The target is a chemoreceptor zinc-binding domain-containing protein from Hydrogenobacter hydrogenophilus. Its site is a largely helical surface, with acidic side chains toward one end, basic ones toward the other, and nonpolar patches among them.

Target sequence: MGNMNDKLRNMIEEIIAQHELYLKRLKFAILHRKEFQHKDCGRKGLENACHFGKKLYTEILPTLQDASDEVKRIVMEIEEFHCEFHEVSKTINPLNPLQEQVNSMKTVSLRLYQKLLQLKSLLK

The starting design is a 68-residue minibinder: QEDFDNAREFFRAFKRLAEESGDKELVRRFHRLKRLWLEDMGDPESIDLEALKAVFAELFGVSLSKLQ

The two are predicted to dock like this:
Amino acid sequence: MGNMNDKLRNMIEEIIAQHELYLKRLKFAILHRKEFQHKDCGRKGLENACHFGKKLYTEILPTLQDASDEVKRIVMEIEEFHCEFHEVSKTINPLNPLQEQVNSMKTVSLRLYQKLLQLKSLLK
Amino acid sequence: QEDFDNAREFFRAFKRLAEESGDKELVRRFHRLKRLWLEDMGDPESIDLEALKAVFAELFGVSLSKLQ
């Protein structure tokens, strides 16, 4: 039980770090008008999925069978916000960004981050 | 202030500073973030050095001032 929660918590820490990194890299590209290779969330296939998505669909979701209903619900919300983040962010051309696109991306990212932290805290 | 020719040199310099700090969590976080960036980009030669400097400065705060 504790070893399972530790393993899941470490995976959550991994995807938090990946999201922070991806967001910062994209924001840098937007600020400096540089090309950025957008990734997919992984729901429809893993070929162009970010690390977050690969970890989520191949490791995190399969480990949930014995998790509490609350953990399962929060992970499913994380999956939804993560894919929404990629849908919104990929509309942004960093060479010609629109402010409403960037604001929408930041809003979804904040919601995703808050859910990730909520889950991480629950697994302690 | 050090100038770096590429991301590989930046990573080496950052690693040395992190190890010298004695902060084990800083070292662990560095290795995680380096690995994650390389997983997205394939190799250090693909990494934009300006992006790397700016992004790591934000993620690690003022502890990176010597590298910029």
């Amino acid at each position: 039980m504790g070893n399972m929660n530790d393993k899941l918590r470490n995976m959550i820490e991994e995807i938090i770090a990946q999201h922070e990194l991806y967001l910062k890299r994209l924001k840098f590209a937007i600020l400096h008008r540089k090309e950025f290779q957008h990734k997919d969330c992984g729901r429809k296939g893993l070929e162009n999925a970010c690390h977050f998505g690969k970890k989520l669909y191949t490791e995190i979701l399969p480990t949930l069978q014995d998790a509490s209903d609350e953990v399962k619900r929060i992970v499913m919300e994380i999956e939804e916000f993560h894919c929404e983040f990629h849908e919104v962010s990929k509309t942004i051309n960093p060479l010609n960004p629109l402010q409403e696109q960037v604001n929408s991306m930041k809003t979804v990212s904040l919601r995703l981050y808050q859910k990730l932290l909520q889950l991480k805290s629950l697994l302690k | 202030q050090e100038d770096f020719d590429n991301a590989r040199e930046f990573f080496r310099a950052f690693k040395r500073l992190a190890e010298e700090s004695g902060d084990k969590e800083l070292v662990r976080r560095f290795h995680r973030l380096k690995r994650l960036w390389l997983e997205d980009m394939g190799d250090p030669e693909s990494i934009d050095l300006e992006a790397l400097k700016a992004v790591f400065a934000e993620l690690f705060g003022v502890s990176l001032s010597k590298l910029q």

All structures and outcomes here are computed predictions, and none comes from an experiment. Each round makes replacements in the best binder so far, called the parent, and is compared with it. The binder meets the site through its second and third helices.

Are Asp3Glu, Arg32Ile and Met41Tyr together deleterious to binding? Yes, they are predicted to be, and the parent stays. In helix 2, Arg32 lies against target Glu13 and Ala17 and forms a salt bridge with target Glu14, whereas isoleucine only grazes Ala17. Tyr41 gains a hydrogen bond to target Arg25, and position 3 stays clear of the interface. The lost salt bridge is a plausible cause, though this round cannot separate the replacements.

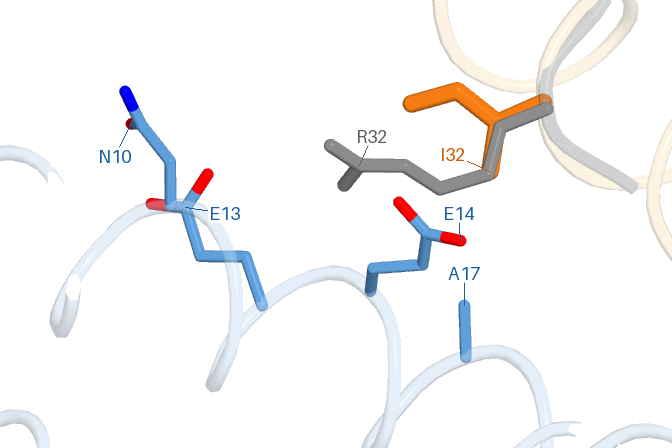
Arg32Ile, with the old side chain in gray, the new one in orange, and target Asn10, Glu13, Glu14 and Ala17 in blue. Throughout, dashed lines are the polar contacts of just the one model drawn; the text goes by what most predictions agree on, which may be fewer bonds.

Do Gln1Asn, Lys24Pro and Ala51Glu make this a weaker binder? Not weaker but stronger, by prediction, and the variant becomes the parent. Binder positions 1 and 24 make no lasting contact. In helix 3, Glu51 keeps alanine's contact with target Phe28 and adds a salt bridge to target Arg25. Nearby, the hydrogen bond to target His51 passes from binder Glu39 to Asp40. The new charge pair may explain the gain, but it is not tested alone.

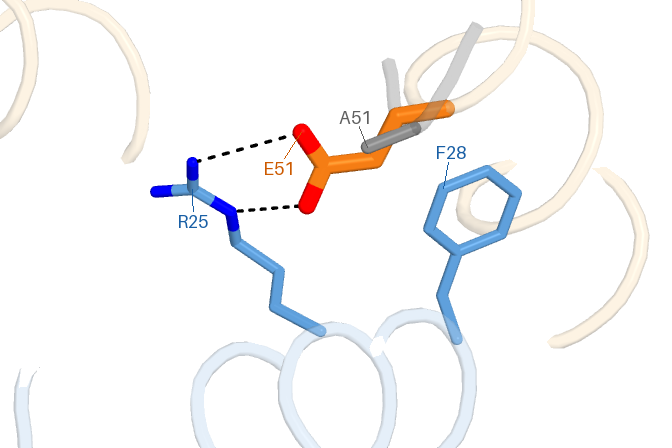
Ala51Glu beside target Arg25 and Phe28.

Does the Leu59Phe variant retain less affinity than the parent? Yes, it is expected to retain less, so leucine stays. Both side chains rest on target Glu20 and Lys24 from helix 3. With phenylalanine, however, binder Arg29 loses its salt bridge to Glu20, and binder Glu58 loses its bridge to Lys24. The larger ring may disturb these neighboring pairs.

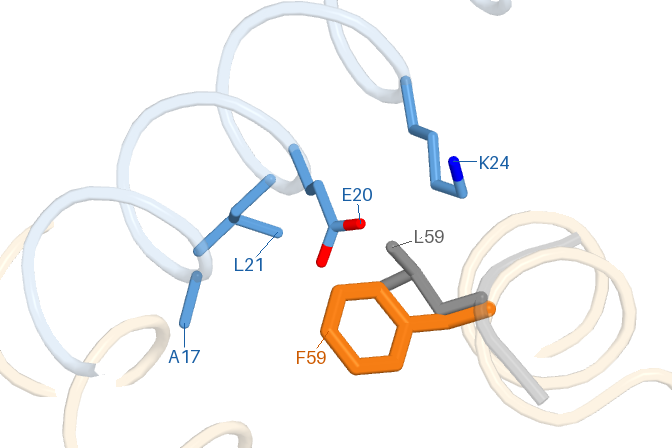
Leu59Phe among target Ala17, Glu20, Leu21 and Lys24.

Is the binder improved by Arg29Lys, Leu36Glu and Glu58Phe? It appears not; predicted binding worsens sharply, and the set is dropped. The variant has no reliable placement on the target, so only its parent's contacts can be read. Arg29 and Glu58 form the bridges just described, and Leu36 sits against target Ala17 and Gln18. Putting a charge into that snug spot could be costly, as could removing the charge at position 58.

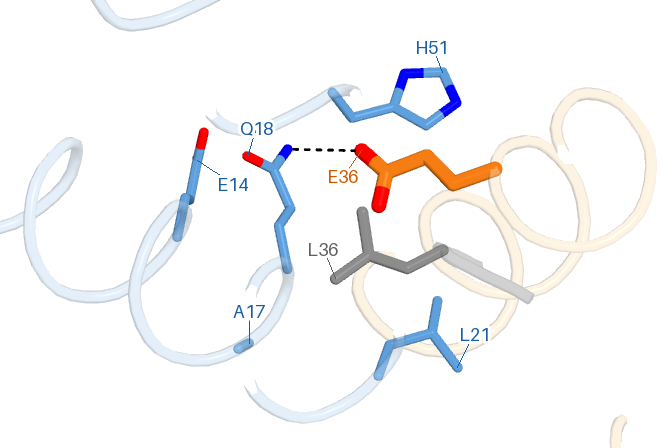
Leu36Glu near target Glu14, Ala17, Gln18, Leu21 and His51.

Is Asp48Glu bad news for binding? Neither good nor bad, according to the prediction, and the parent stands. From a binder loop, aspartate hardly reaches target Lys34, while the longer glutamate forms a salt bridge with it. An exposed pair between loops may be worth little, since water solvates both charges well.

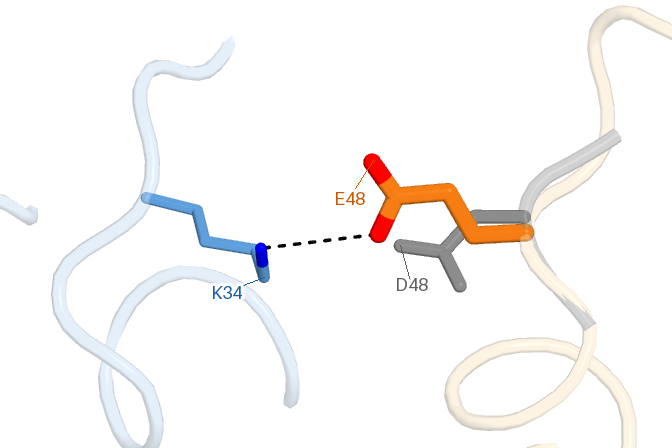
Asp48Glu and target Lys34.

Up, down or flat: binding after Leu33Phe, Ala54Leu and Val55Glu? Far down in the prediction, so none is kept. In the parent, Leu33 touches target Ala17, Ala54 meets target Phe28, and Val55 lies along target Lys24 and Arg25. The variant cannot be placed with confidence. Added bulk may crowd the interface, and glutamate may substitute poorly for valine against the hydrocarbon stems of those basic residues.

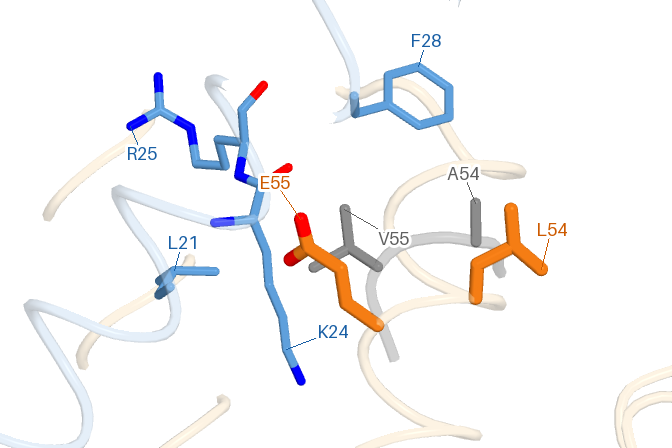
Val55Glu and Ala54Leu facing target Leu21, Lys24, Arg25 and Phe28.

Are Trp37Met, Asp40Val and Asp48Gln deleterious? Yes, severely so in the model, and they are discarded. Trp37 covers target Leu21 and Arg25, Asp40 bonds with target Arg25 and His51, and Asp48 only brushes target Lys34. Valine cannot supply aspartate's side-chain bonds, which makes it a suspect, but no dependable complex emerges to settle the matter.

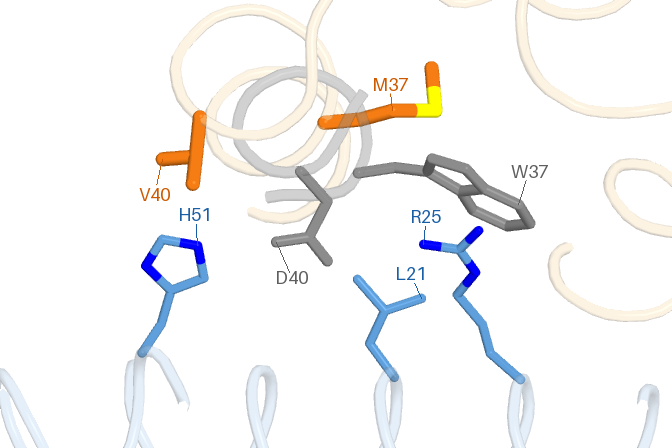
Asp40Val and Trp37Met, laid onto the parent's pose, near target Leu21, Arg25 and His51.

Do Arg29Trp, Glu51Asp and Ala54Leu make a weaker binder? Yes, a much weaker one by prediction, and the parent remains. The binding arrangement is again uncertain. Tryptophan cannot reproduce the salt bridge from Arg29 to target Glu20, the shorter Asp51 may fall short of target Arg25, and Leu54 may crowd target Phe28. Any of these could contribute.

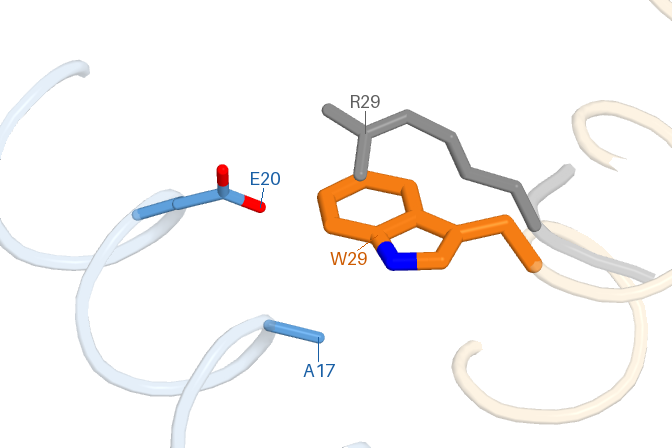
Arg29Trp, laid onto the parent's pose, by target Ala17 and Glu20.

Does the Arg32Asn variant retain less affinity? Yes, its computed affinity is lower, so arginine stays. In this parent, Arg32 forms salt bridges with target Glu13 and Glu14, hydrogen-bonds to target Asn10 and leans on target Ala17. Asparagine merely skims Glu14 and Ala17. This single replacement suggests that the acidic patch rewards length and positive charge.

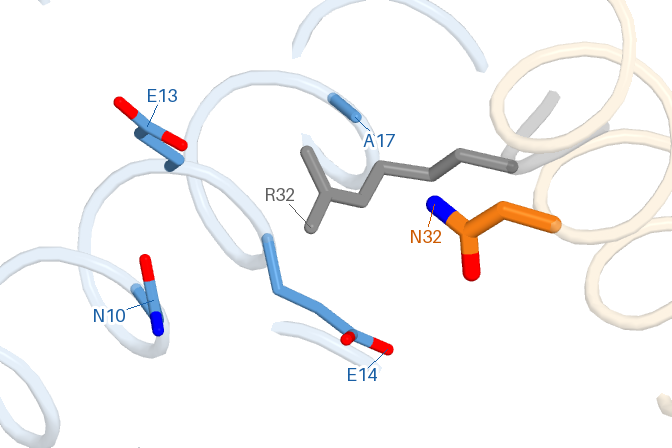
Arg32Asn opposite target Asn10, Glu13, Glu14 and Ala17.

Is the binder improved by Glu25Asp, Leu33Met and Leu59Ala? It appears not; modelled binding worsens, and the set is left behind. Binder position 25 stays out of contact, and Met33 touches target Leu21 in place of Ala17. Ala59 keeps target Lys24 but loses Glu20. The salt bridges from binder Arg29 and Glu58 disappear, as they do with Phe59, hinting that leucine's size helps support them.

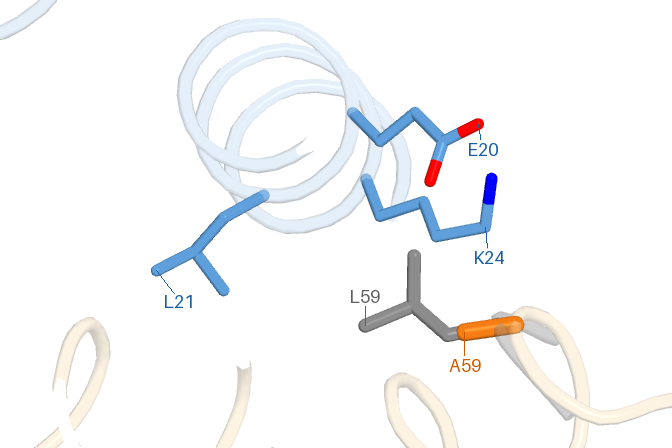
Leu59Ala beside target Glu20, Leu21 and Lys24.

Is Glu50Asn bad news for binding? It is predicted to be neither good nor bad, and the parent is unchanged. Both side chains have only a marginal contact with target Phe28, so this helix 3 position probably contributes little.

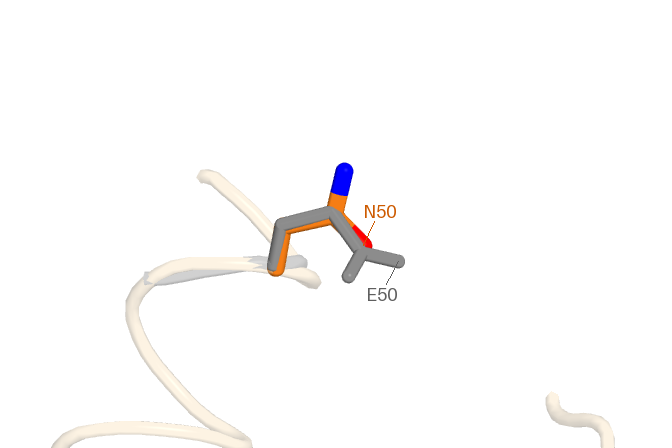
Glu50Asn, with no target residue near enough to be drawn.

Up, down or flat: binding after Leu36Tyr? Steeply down, as computed, so leucine stays. Tyrosine keeps the contacts with target Ala17 and Gln18 and even adds a hydrogen bond to target Glu14. Yet binder Arg32 no longer lies against target Glu13 and Ala17. The ring seems to displace a valuable neighbor, at a cost the new bond does not repay.

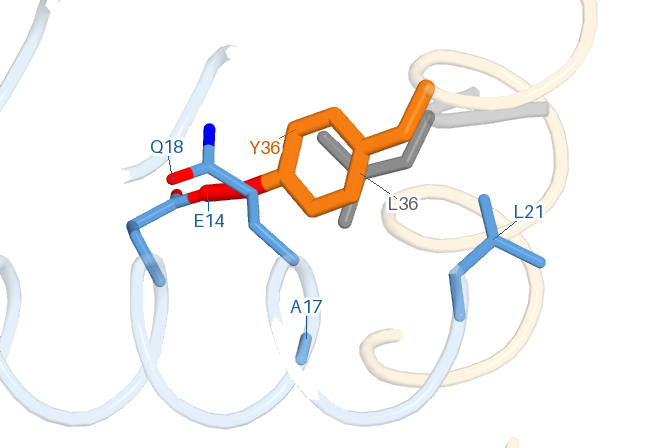
Leu36Tyr among target Glu14, Ala17, Gln18 and Leu21.

Are Asp40Pro, Met41Asp and Leu59Phe deleterious? Yes, strongly so in the prediction, and none goes forward. No trustworthy docked structure results. Proline removes aspartate's bonds to target Arg25 and His51 and may distort helix 2. Met41 has only a slight contact with Arg25 to lose, while Phe59 is already unfavorable by itself.

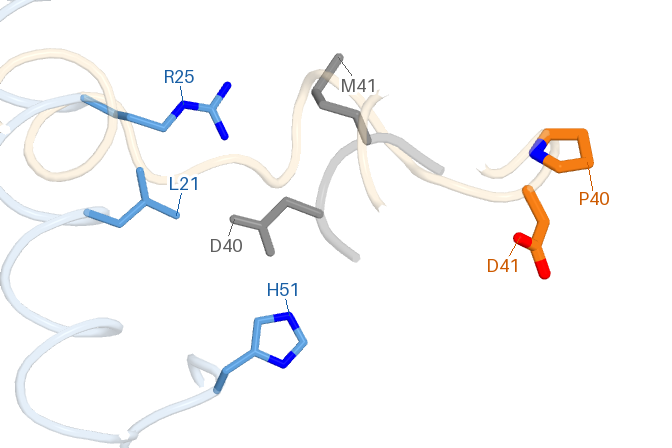
Asp40Pro and Met41Asp, laid onto the parent's pose, near target Leu21, Arg25 and His51.

Does Arg32Asp make a weaker binder? Yes, it is predicted to be far weaker, and it is set aside. Arginine's network with target Asn10, Glu13, Glu14 and Ala17 vanishes, and aspartate makes no stable contact. The loss exceeds that with the similarly sized asparagine, consistent with repulsion from the target's glutamates.

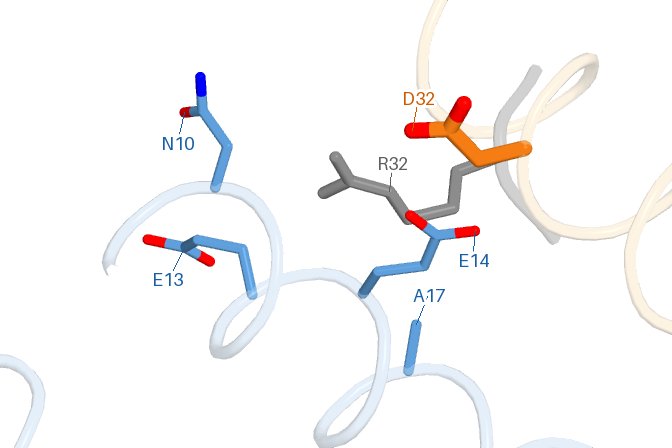
Arg32Asp opposite target Asn10, Glu13, Glu14 and Ala17.

Does the variant with Arg29Gly, Leu36Val and Leu59Ile retain less affinity? Yes, less is expected, and the parent holds. Glycine gives up the salt bridge to target Glu20. Val36 trades target Ala17 for Leu21 while keeping Gln18. Ile59 keeps leucine's partners, but binder Glu58 loses its bridge to target Lys24, and binder Glu39 comes close to the like-charged target Glu14. The cost may be shared among these changes.

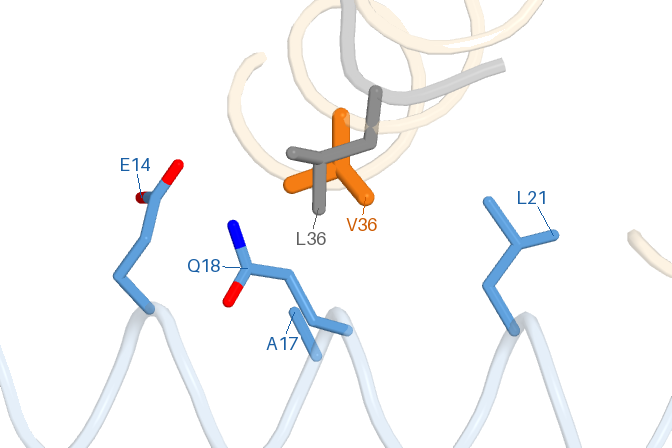
Leu36Val near target Glu14, Ala17, Gln18 and Leu21.

Is the binder improved by Trp37Ala? It appears so in the prediction, and this variant becomes the parent. Tryptophan lies on target Leu21 and Arg25, while alanine scarcely touches Leu21. In exchange, binder Asp40 now settles against Leu21 and binder Met41 against Arg25. The large ring may have been keeping this end of helix 2 from seating closely.

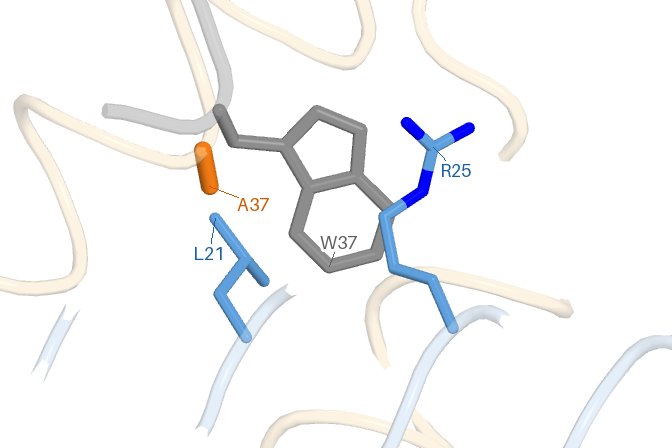
Trp37Ala beside target Leu21 and Arg25.

Is Leu36Gln bad news for binding? Yes, very bad news by prediction, so leucine is kept. Glutamine hydrogen-bonds to target Gln18 and touches Leu21, but leaves Ala17. As with tyrosine, an added hydrogen bond accompanies a poorer result, suggesting that leucine's nonpolar shape matters more here.

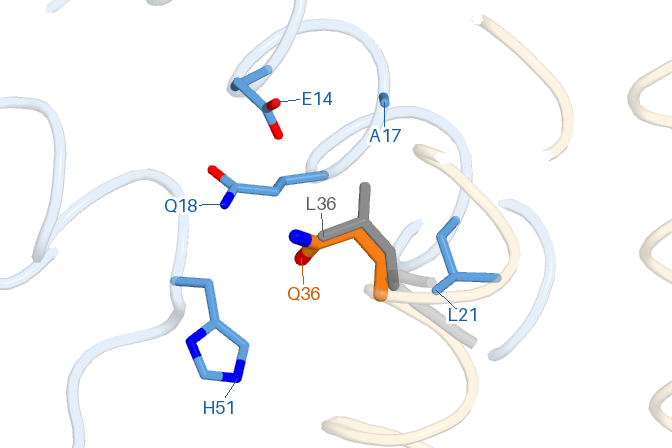
Leu36Gln among target Glu14, Ala17, Gln18, Leu21 and His51.

The best design overall carries Gln1Asn, Lys24Pro, Ala51Glu and Trp37Ala. It is predicted to bind far better than the starting design, with a confidently modelled interface.

Final sequence: NEDFDNAREFFRAFKRLAEESGDPELVRRFHRLKRLALEDMGDPESIDLEELKAVFAELFGVSLSKLQ

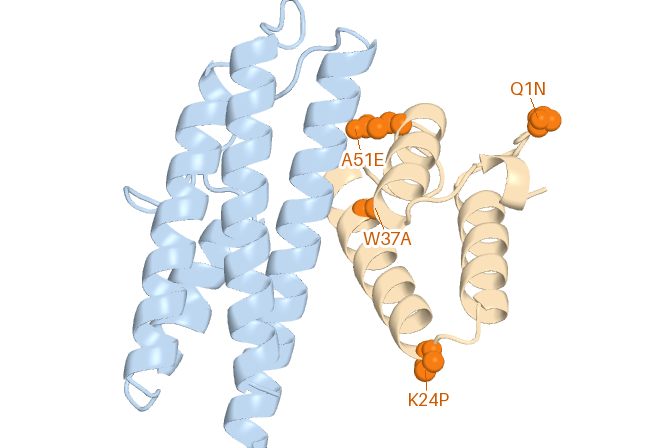
The final complex, with the target in pale blue, the binder in pale orange, and side chains that differ from the start as orange spheres.

The predictions favor a binder that matches the site's charges around a closely fitted core. On helix 2, the clearest preferences are Arg32, reaching target Glu13 and Glu14, and Leu36, against target Ala17 and Gln18. Binder Arg29 and Arg35 add salt bridges to target Glu20 and Glu14. A small residue at 37 appears to let Asp40 and Met41 approach target Leu21 and Arg25, with Asp40 also bonding to target His51.

On helix 3, the favored design presents Glu51 to target Arg25 and Glu58 to target Lys24 and Lys27. Compact Ala54 and Val55 lie against target Phe28, Lys24 and Arg25, though their support, like that for positions 29, 40, 51 and 58, comes only from combined replacements. Leucine is preferred at 59, and the replacements at 48 and 50 make little difference. The predictions argue against short or acidic side chains at 32, tyrosine or glutamine at 36, aromatic bulk at 37 or 59, and new hydrogen bonds bought at the expense of fit.